# Side-chain replacements in a nanobody against a DUF2294 protein

The starting design was a 116-residue nanobody (VHH) modelled against a DUF2294 domain-containing protein from unclassified Cyanobacteriota.

Target sequence: MDTNEVELSRSQIPAFPTREQLESTLSRHVQSLYASLLGQQPDDTTCQLLDTRLAFFLENAITQPERLLFESDRKELAQQVRSSLDEILQPRLQALIEAMVNVSVCDLLTSAQLETRRISIIAILAERPKTNNSPNQQID

Starting nanobody: QVQLQESGGGLVQAGGSLRLSCAASGNISGILLMGWYRQAPGKEREFVAGIIRGETVYADSVKGRFTISRDNAKNTVYLQMNSLKPEDTAVYYCAAQDLEEVRAYWGQGTQVTVSS

The predicted pose of the binder on its target:
């Protein structure tokens, strides 16, 4: 019942993206977010969607001052700086993800490796985002 | 929001000195980092020196030659550049990373040219 009304309404708008298209779009927007908010663009940003989980991997996403602090035996200060940046990034990142997948983010986990300049982000979604291969297309 | 105004660039012979100034105005209460980046033609913008949480940080290429300092009463950071080399030639940008506005602010840039 509910799926027919919902599917008909949505079939009158542009088709849903494939999983790969959604992943690519998410990667580009996350990369742009880091560039605009931190003044530094990652070298590479990838995204993978598995069921209700998004994983992002960002290369060269650590600011130059953070790396220099870490390498100069001021590791505690480097981590405090990273924590401050992550605090301001998390609500922006959550809003961006929710706008693109049209489902709520239940949890957002961030890990930074200052030595290798990598950031990983895991988003736990409330439900599967709609894609061309979503279970909703199996109903009718 | 934060406005940054730079001054002090110019032309100097190798071995000489220059002092750059960057005055910050507006809502500066959330600034995490204030300092300097530089960009030479055809190269990426690189960090030079900054003050983060009251601590100074220097790029390896300028350590021992450049000194950053802050005048809290004027909300101004200074970059004293000594023993200048032709490799220091670049546009120098003041930068402020603001946690309250969740963005980075940049000055317009000031040219430093070191002749041999």
């Amino acid at each position: 019942m509910d799926t027919n009304e919902v599917e008909l309404s949505r079939s009158q708008i542009p088709a849903f993206p494939t999983r790969e298209q959604l992943e690519s779009t998410l990667s580009r927007h996350v990369q742009s977010l880091y560039a605009s908010l931190l003044g530094q663009q990652p070298d590479d940003t990838t995204c993978q969607l598995l069921d209700t989980r998004l994983a992002f991997f960002l290369e060269n996403a650590i600011t130059q001052p953070e790396r220099l602090l870490f390498e100069s035996d001021r590791k505690e200060l480097a981590q405090q700086v990273r924590s401050s940046l992550d605090e301001i990034l998390q609500p922006r990142l959550q809003a961006l993800i929710e706008a693109m997948v049209n489902v709520s983010v239940c949890d957002l986990l961030t890990s930074a490796q200052l030595e290798t300049r990598r950031i990983s982000i895991i988003a736990i979604l409330a439900e599967r985002p709609k894609t061309n291969n979503s279970p909703n297309q199996q109903i009718d | 929001q934060v406005q940054l105004q730079e001054s002090g660039g110019g032309l100097v012979q190798a071995g000489g000195s220059l002092r750059l100034s960057c005055a910050a105005s507006g809502n500066i209460s959330g600034i995490l980092l204030m300092g300097w980046y530089r960009q030479a033609p055809g190269k990426e913008r690189e960090f030079v020196a900054g003050i983060i949480r009251g601590e100074t940080v220097y790029a390896d290429s300028v350590k021992g030659r450049f000194t950053i300092s802050r005048d809290n009463a004027k909300n101004t950071v200074y970059l004293q550049m000594n023993s200048l080399k032709p490799e220091d030639t670049a546009v120098y940008y003041c930068a402020a990373q603001d946690l309250e506005e969740v963005r980075a602010y940049w000055g317009q840039g000031t040219q430093v040219t070191v002749s041999s």

Residues are numbered sequentially along each chain, without an antibody numbering scheme. All structures and outcomes were computed, so each verdict reflects a prediction rather than an assay.

The nanobody lay across a largely helical, hydrophobic surface. In CDR1, Leu32 and Leu33 rested on target Leu85 and Pro65. In CDR2, Ile52 and Val57 covered target Pro65, Leu68 and Leu69, while Arg53, Glu55 and Thr56 made polar contacts with target Ser84 and Arg74. In CDR3, Leu99 and Val102 met target Leu37, Ile88 and Arg92. The framework also took part: the Arg45 and Phe47 backbones hydrogen-bonded to target Gln64, and Trp106 lay against target Gly39.

Each variant was built on the current lead, the best design up to that point, and compared with it. All replacements were in the nanobody.

## Leu33Asn

The Leu33Asn variant was predicted to bind far less strongly than the current lead. In CDR1, Leu33 had rested on target Pro65, whereas the variant could not be placed reliably on the target. Asparagine is shorter and polar, and probably made a poor partner for the nonpolar proline ring.

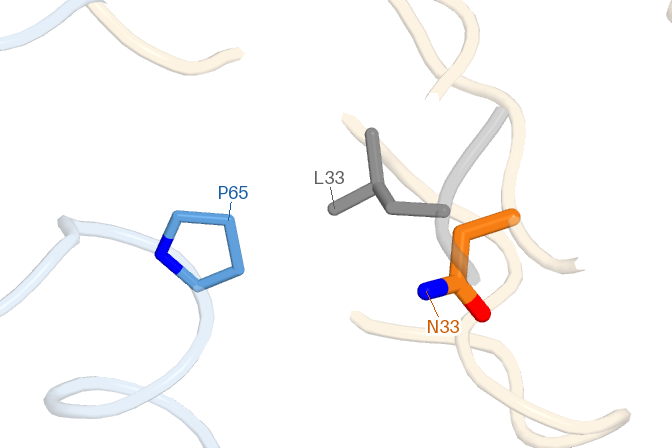
Leu33Asn, overlaid on the earlier pose beside target Pro65, with the old side chain gray, the new one orange and target residues blue. The close-ups each come from a single predicted structure, whose polar contacts are dashed; the text counts only contacts that most of the models share.

## Ile52Thr

The computed verdict on Ile52Thr was greatly reduced binding. Ile52 had touched the same target Pro65 from CDR2, and again no dependable pose emerged. Threonine keeps the branched shape but is smaller and carries a hydroxyl, suggesting that this site needed nonpolar bulk.

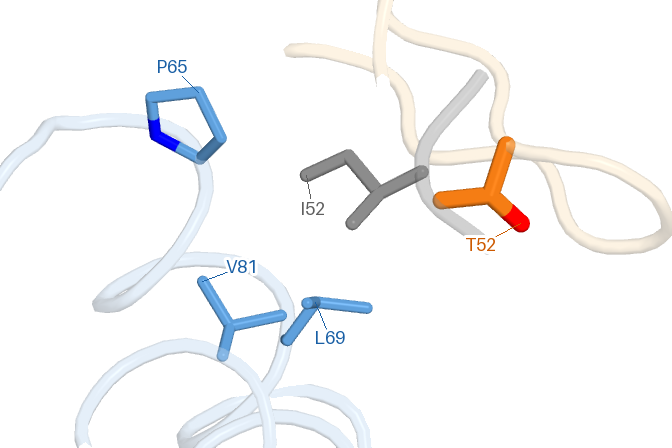
Ile52Thr, overlaid on the earlier pose near target Pro65, Leu69 and Val81.

## Ile52Val and Leu99Phe

For predicted binding, Ile52Val with Leu99Phe was detrimental. Val52 touched target Val81 instead of Pro65. In CDR3, Leu99 had met only target Ile88, while Phe99 also reached Val81, Ser84 and Leu85. Broader contact thus brought no net benefit, although the cost could not be assigned to either replacement.

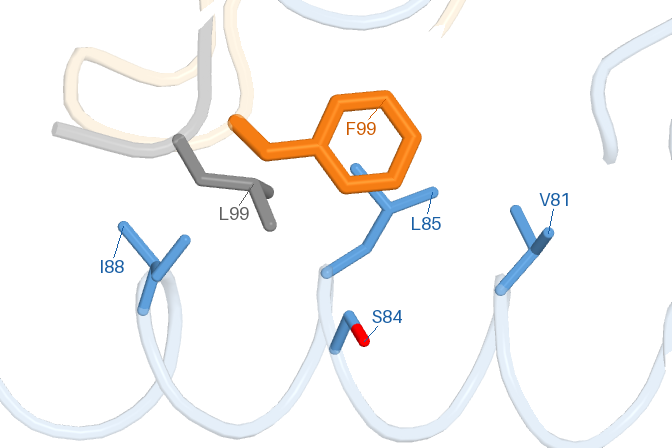
Leu99Phe with target Val81, Ser84, Leu85 and Ile88.

## Leu99Tyr

Carrying Leu99Tyr, the binder was essentially unchanged in modelled binding, and leucine was retained. Tyr99 kept the contact with target Ile88 and added Leu85, while the binder's Glu100 backbone gained a hydrogen bond to target Arg92. An aromatic ring was apparently tolerated here, which cast some suspicion on Val52 in the preceding pair.

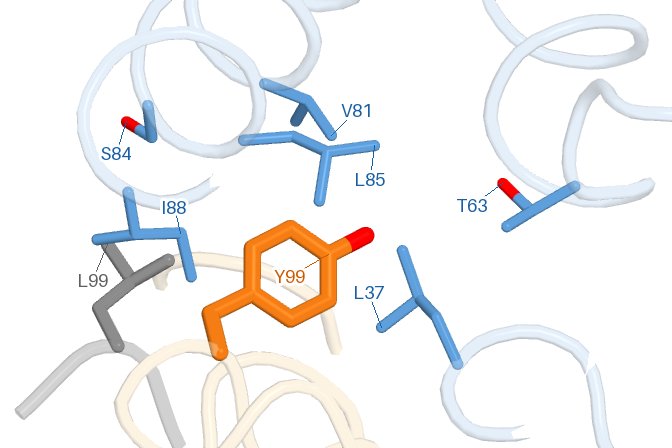
Leu99Tyr among target Leu37, Thr63, Val81, Ser84, Leu85 and Ile88.

## Arg53Lys and Val57Ile

Together, Arg53Lys and Val57Ile were expected to strengthen binding, and this CDR2 variant became the current lead. Lys53 preserved arginine's contact with target Leu77 and hydrogen bond to Ser84, and added Gln80 and Val81. Ile57, one carbon larger than valine, reached target Pro65 as well as Leu68 and Leu69. Binder Ile52 also gained target Val81, and binder Leu99 gained Leu85. These conservative replacements plausibly tightened the fit, but neither was tested alone.

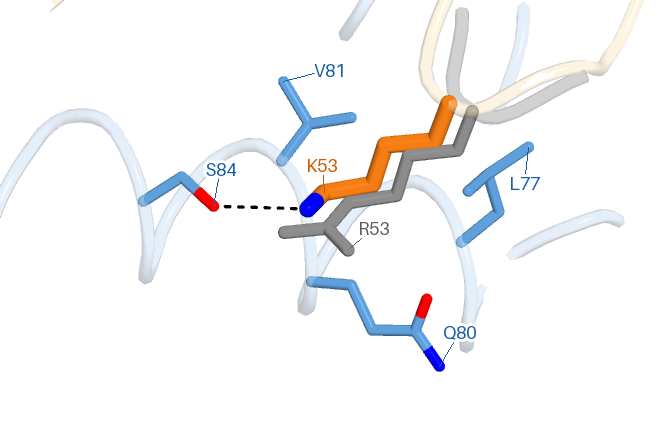
Arg53Lys with target Leu77, Gln80, Val81 and Ser84.

## Leu33Trp

The Leu33Trp variant appeared, in the prediction, to bind much less strongly than the current lead. Leucine's contact with target Pro65 gave way to an uncertain pose. Since both a small polar residue and a large aromatic one had fared badly, the position seemed to require suitable size as well as hydrophobicity.

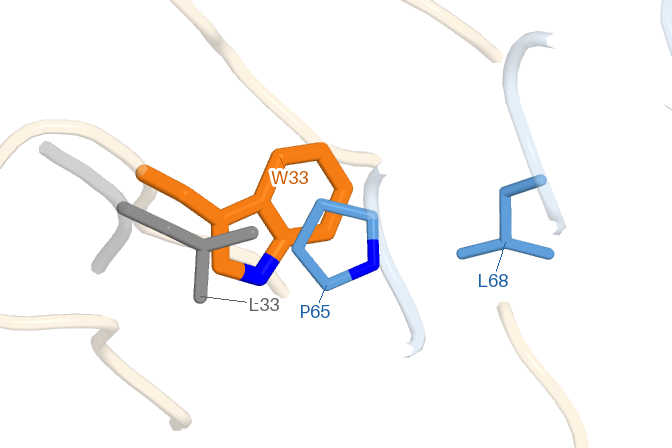
Leu33Trp near target Pro65 and Leu68.

## Leu32Ile

The verdict on Leu32Ile was a steep fall in predicted binding. Leu32 had packed against target Leu85, but its isomer yielded no trustworthy complex. Isoleucine branches closer to the backbone, which may have disturbed either that contact or the shape of CDR1.

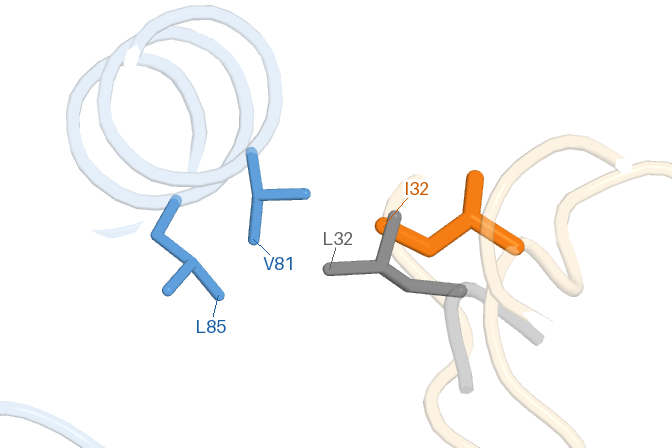
Leu32Ile near target Val81 and Leu85.

## Thr56Gly

As far as modelled binding went, Thr56Gly was severely detrimental. The Thr56 backbone had hydrogen-bonded to target Arg74, which Gly56 only grazed. Binder Lys53 also lost its packing on target Leu77, Gln80 and Val81, although binder Glu100 gained a backbone bond to Arg92. Glycine's flexibility may have loosened CDR2, showing how even a backbone contact can depend on the side chain.

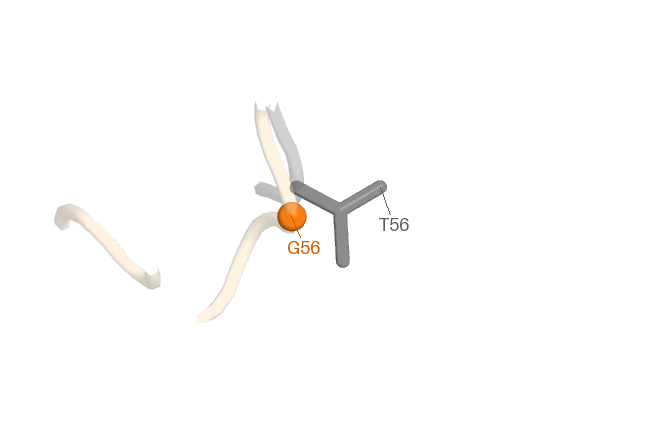
Val-sized Thr56 replaced by glycine (Thr56Gly), with no target residue close enough to be drawn.

## Val102Ala

With Val102Ala, the binder was improved in predicted binding, and the variant became the current lead. In CDR3, Val102 had packed against target Leu37, Ile88 and Arg92, with a backbone hydrogen bond to Ser36. Ala102 kept only Arg92, and binder Leu99 lost target Leu85. The smaller residue may have let the loop settle, as the binder's Glu100 backbone now bonded to Arg92. That bond had also appeared in variants that did not improve, however, so the contacts did not fully explain the gain.

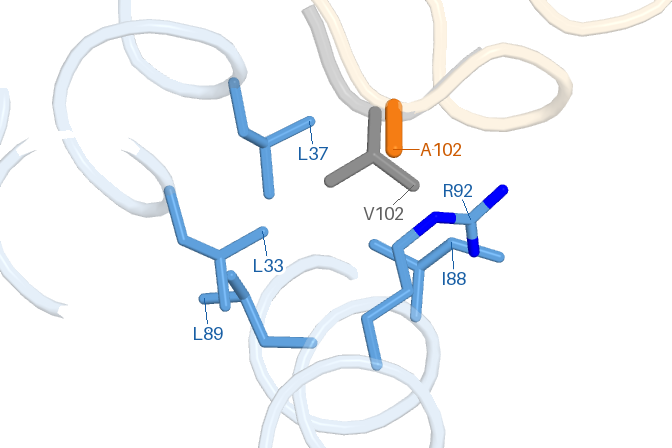
Val102Ala among the target's Leu33, Leu37, Ile88, Leu89 and Arg92.

## Arg103Glu

Arg103Glu was predicted to weaken binding. Both arginine and glutamate merely brushed target Ser36 and Leu37, but the bond from binder Glu100 to target Arg92 disappeared. The charge reversal probably acted indirectly, perhaps by unsettling an already acidic CDR3.

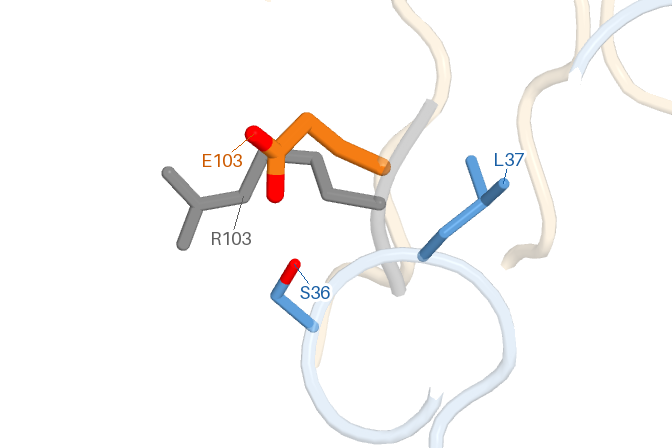
Arg103Glu beside target Ser36 and Leu37.

## Asp98Arg

The Asp98Arg variant also seemed, by computation, to bind less strongly than the current lead. Asp98 had lightly touched target Leu37, and Arg98 found no consistent partner. Binder Ala102 shifted from target Arg92 to Leu89, while the binder's Glu101 backbone bonded to Arg92. This suggested a rearranged CDR3 rather than the loss of a direct interaction.

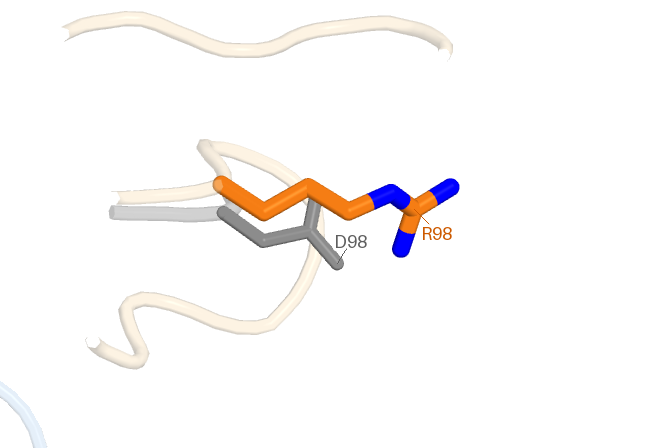
Asp98Arg, with no target residue close enough to be drawn.

## Ala104His

The computed verdict on Ala104His was improved binding, making this variant the current lead. His104, in CDR3, preserved alanine's backbone-to-backbone hydrogen bond with target Ser36 and added packing on Leu38 and Gly39. Binder Leu32 also gained target Ser84. The flat ring probably covered surface beyond the reach of a methyl group, in an area left open by glycine's lack of a side chain.

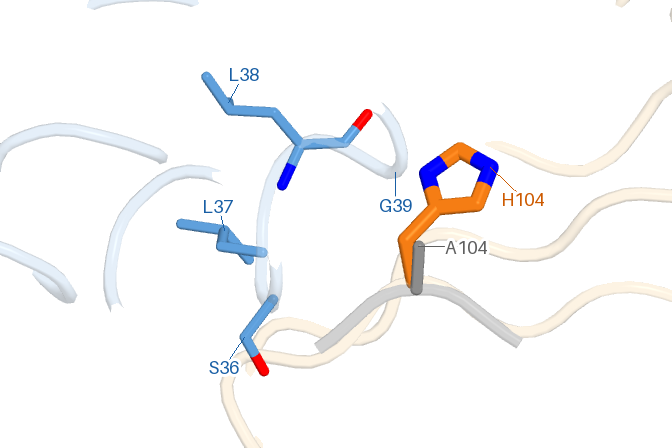
Ala104His with target Ser36, Leu37, Leu38 and Gly39.

## Leu99His and Ala102Ile

In terms of expected binding, Leu99His with Ala102Ile was strongly detrimental. His99 touched target Leu85 and Ile88, where leucine had touched Ser84 and Ile88. Ile102 extended beyond target Arg92 to Leu37, Ile88 and Leu89, and binder Glu101 gained a backbone bond to Arg92. Meanwhile, binder Leu32 lost target Ser84 and Leu85. Renewed bulk at 102 or polarity at 99 could have shifted the binder, but their effects were not separable.

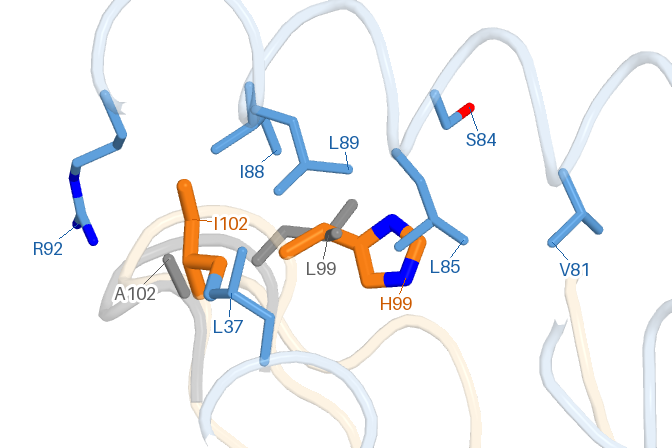
Leu99His and Ala102Ile near target Leu37, Val81, Ser84, Leu85, Ile88, Leu89 and Arg92.

## Ala59Val

Carrying Ala59Val, the binder was about the same in predicted binding, and alanine stayed. Either residue made only marginal contact with target Leu68, so this CDR2 position was probably too peripheral for a little extra bulk to matter.

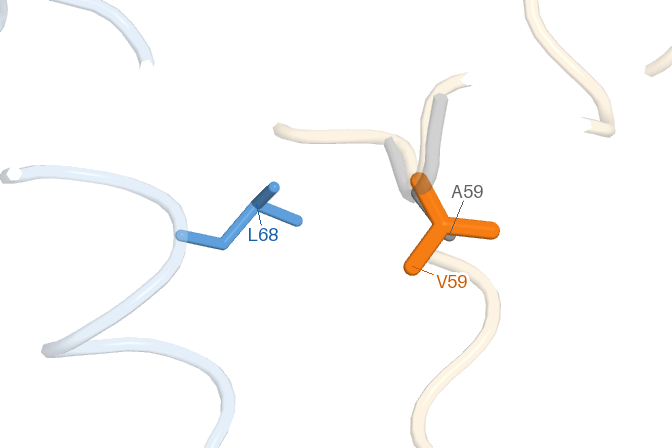
Ala59Val beside target Leu68.

## Gln97Leu and His104Gln

Gln97Leu with His104Gln was predicted to weaken binding sharply. In CDR3, Leu97 packed on target Leu37 but could not reproduce glutamine's hydrogen bond to that residue's backbone. Gln104 retained target Ser36 and Gly39 but lost Leu38. Binder Leu32 again lost target Ser84 and Leu85, and binder Lys53 lost Gln80. Either replacement, or both, may have weakened the anchoring of CDR3.

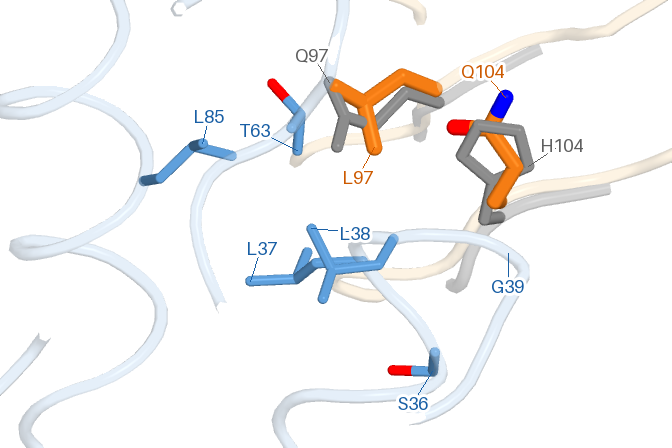
Gln97Leu and His104Gln near target Ser36, Leu37, Leu38, Gly39, Thr63 and Leu85.

## The final design

The best design carried Arg53Lys, Val57Ile, Val102Ala and Ala104His. Its interface was modelled with confidence, and its predicted binding was far better than that of the starting design.

Final nanobody: QVQLQESGGGLVQAGGSLRLSCAASGNISGILLMGWYRQAPGKEREFVAGIIKGETIYADSVKGRFTISRDNAKNTVYLQMNSLKPEDTAVYYCAAQDLEEARHYWGQGTQVTVSS

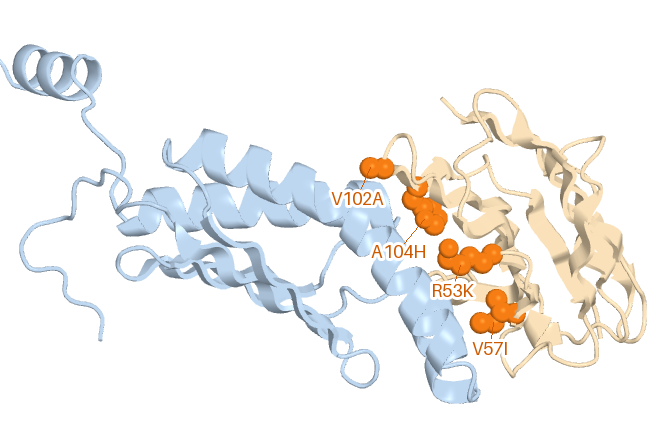
The final complex, with the target pale blue, the binder pale orange and side chains that differ from the start as orange spheres.

## What the target wants from a binder

The predictions favored medium-sized aliphatic side chains over the target's Pro65, Val81 and Leu85, supplied by binder Leu32, Leu33 and Ile52. Polar replacements at 33 and 52, tryptophan at 33 and altered branching at 32 all did poorly. Binder Ile57 and Lys53, favored as a pair, extended coverage from target Leu69 to Ser84. At binder position 99, leucine or tyrosine suited target Ile88.

Polar contacts framed this surface. The framework backbone engaged target Gln64, binder Glu55 formed a salt bridge with target Arg74, and the binder's Thr56 backbone bonded to the same arginine. Binder Gln97 and His104 held the target backbone at Leu37 and Ser36.

In CDR3, the predictions preferred a small residue at 102, beside target Arg92, and histidine over alanine at 104, against target Leu38 and Gly39. They argued against glycine at 56, charge reversals at 98 and 103, and added bulk that gained local contacts while displacing those elsewhere.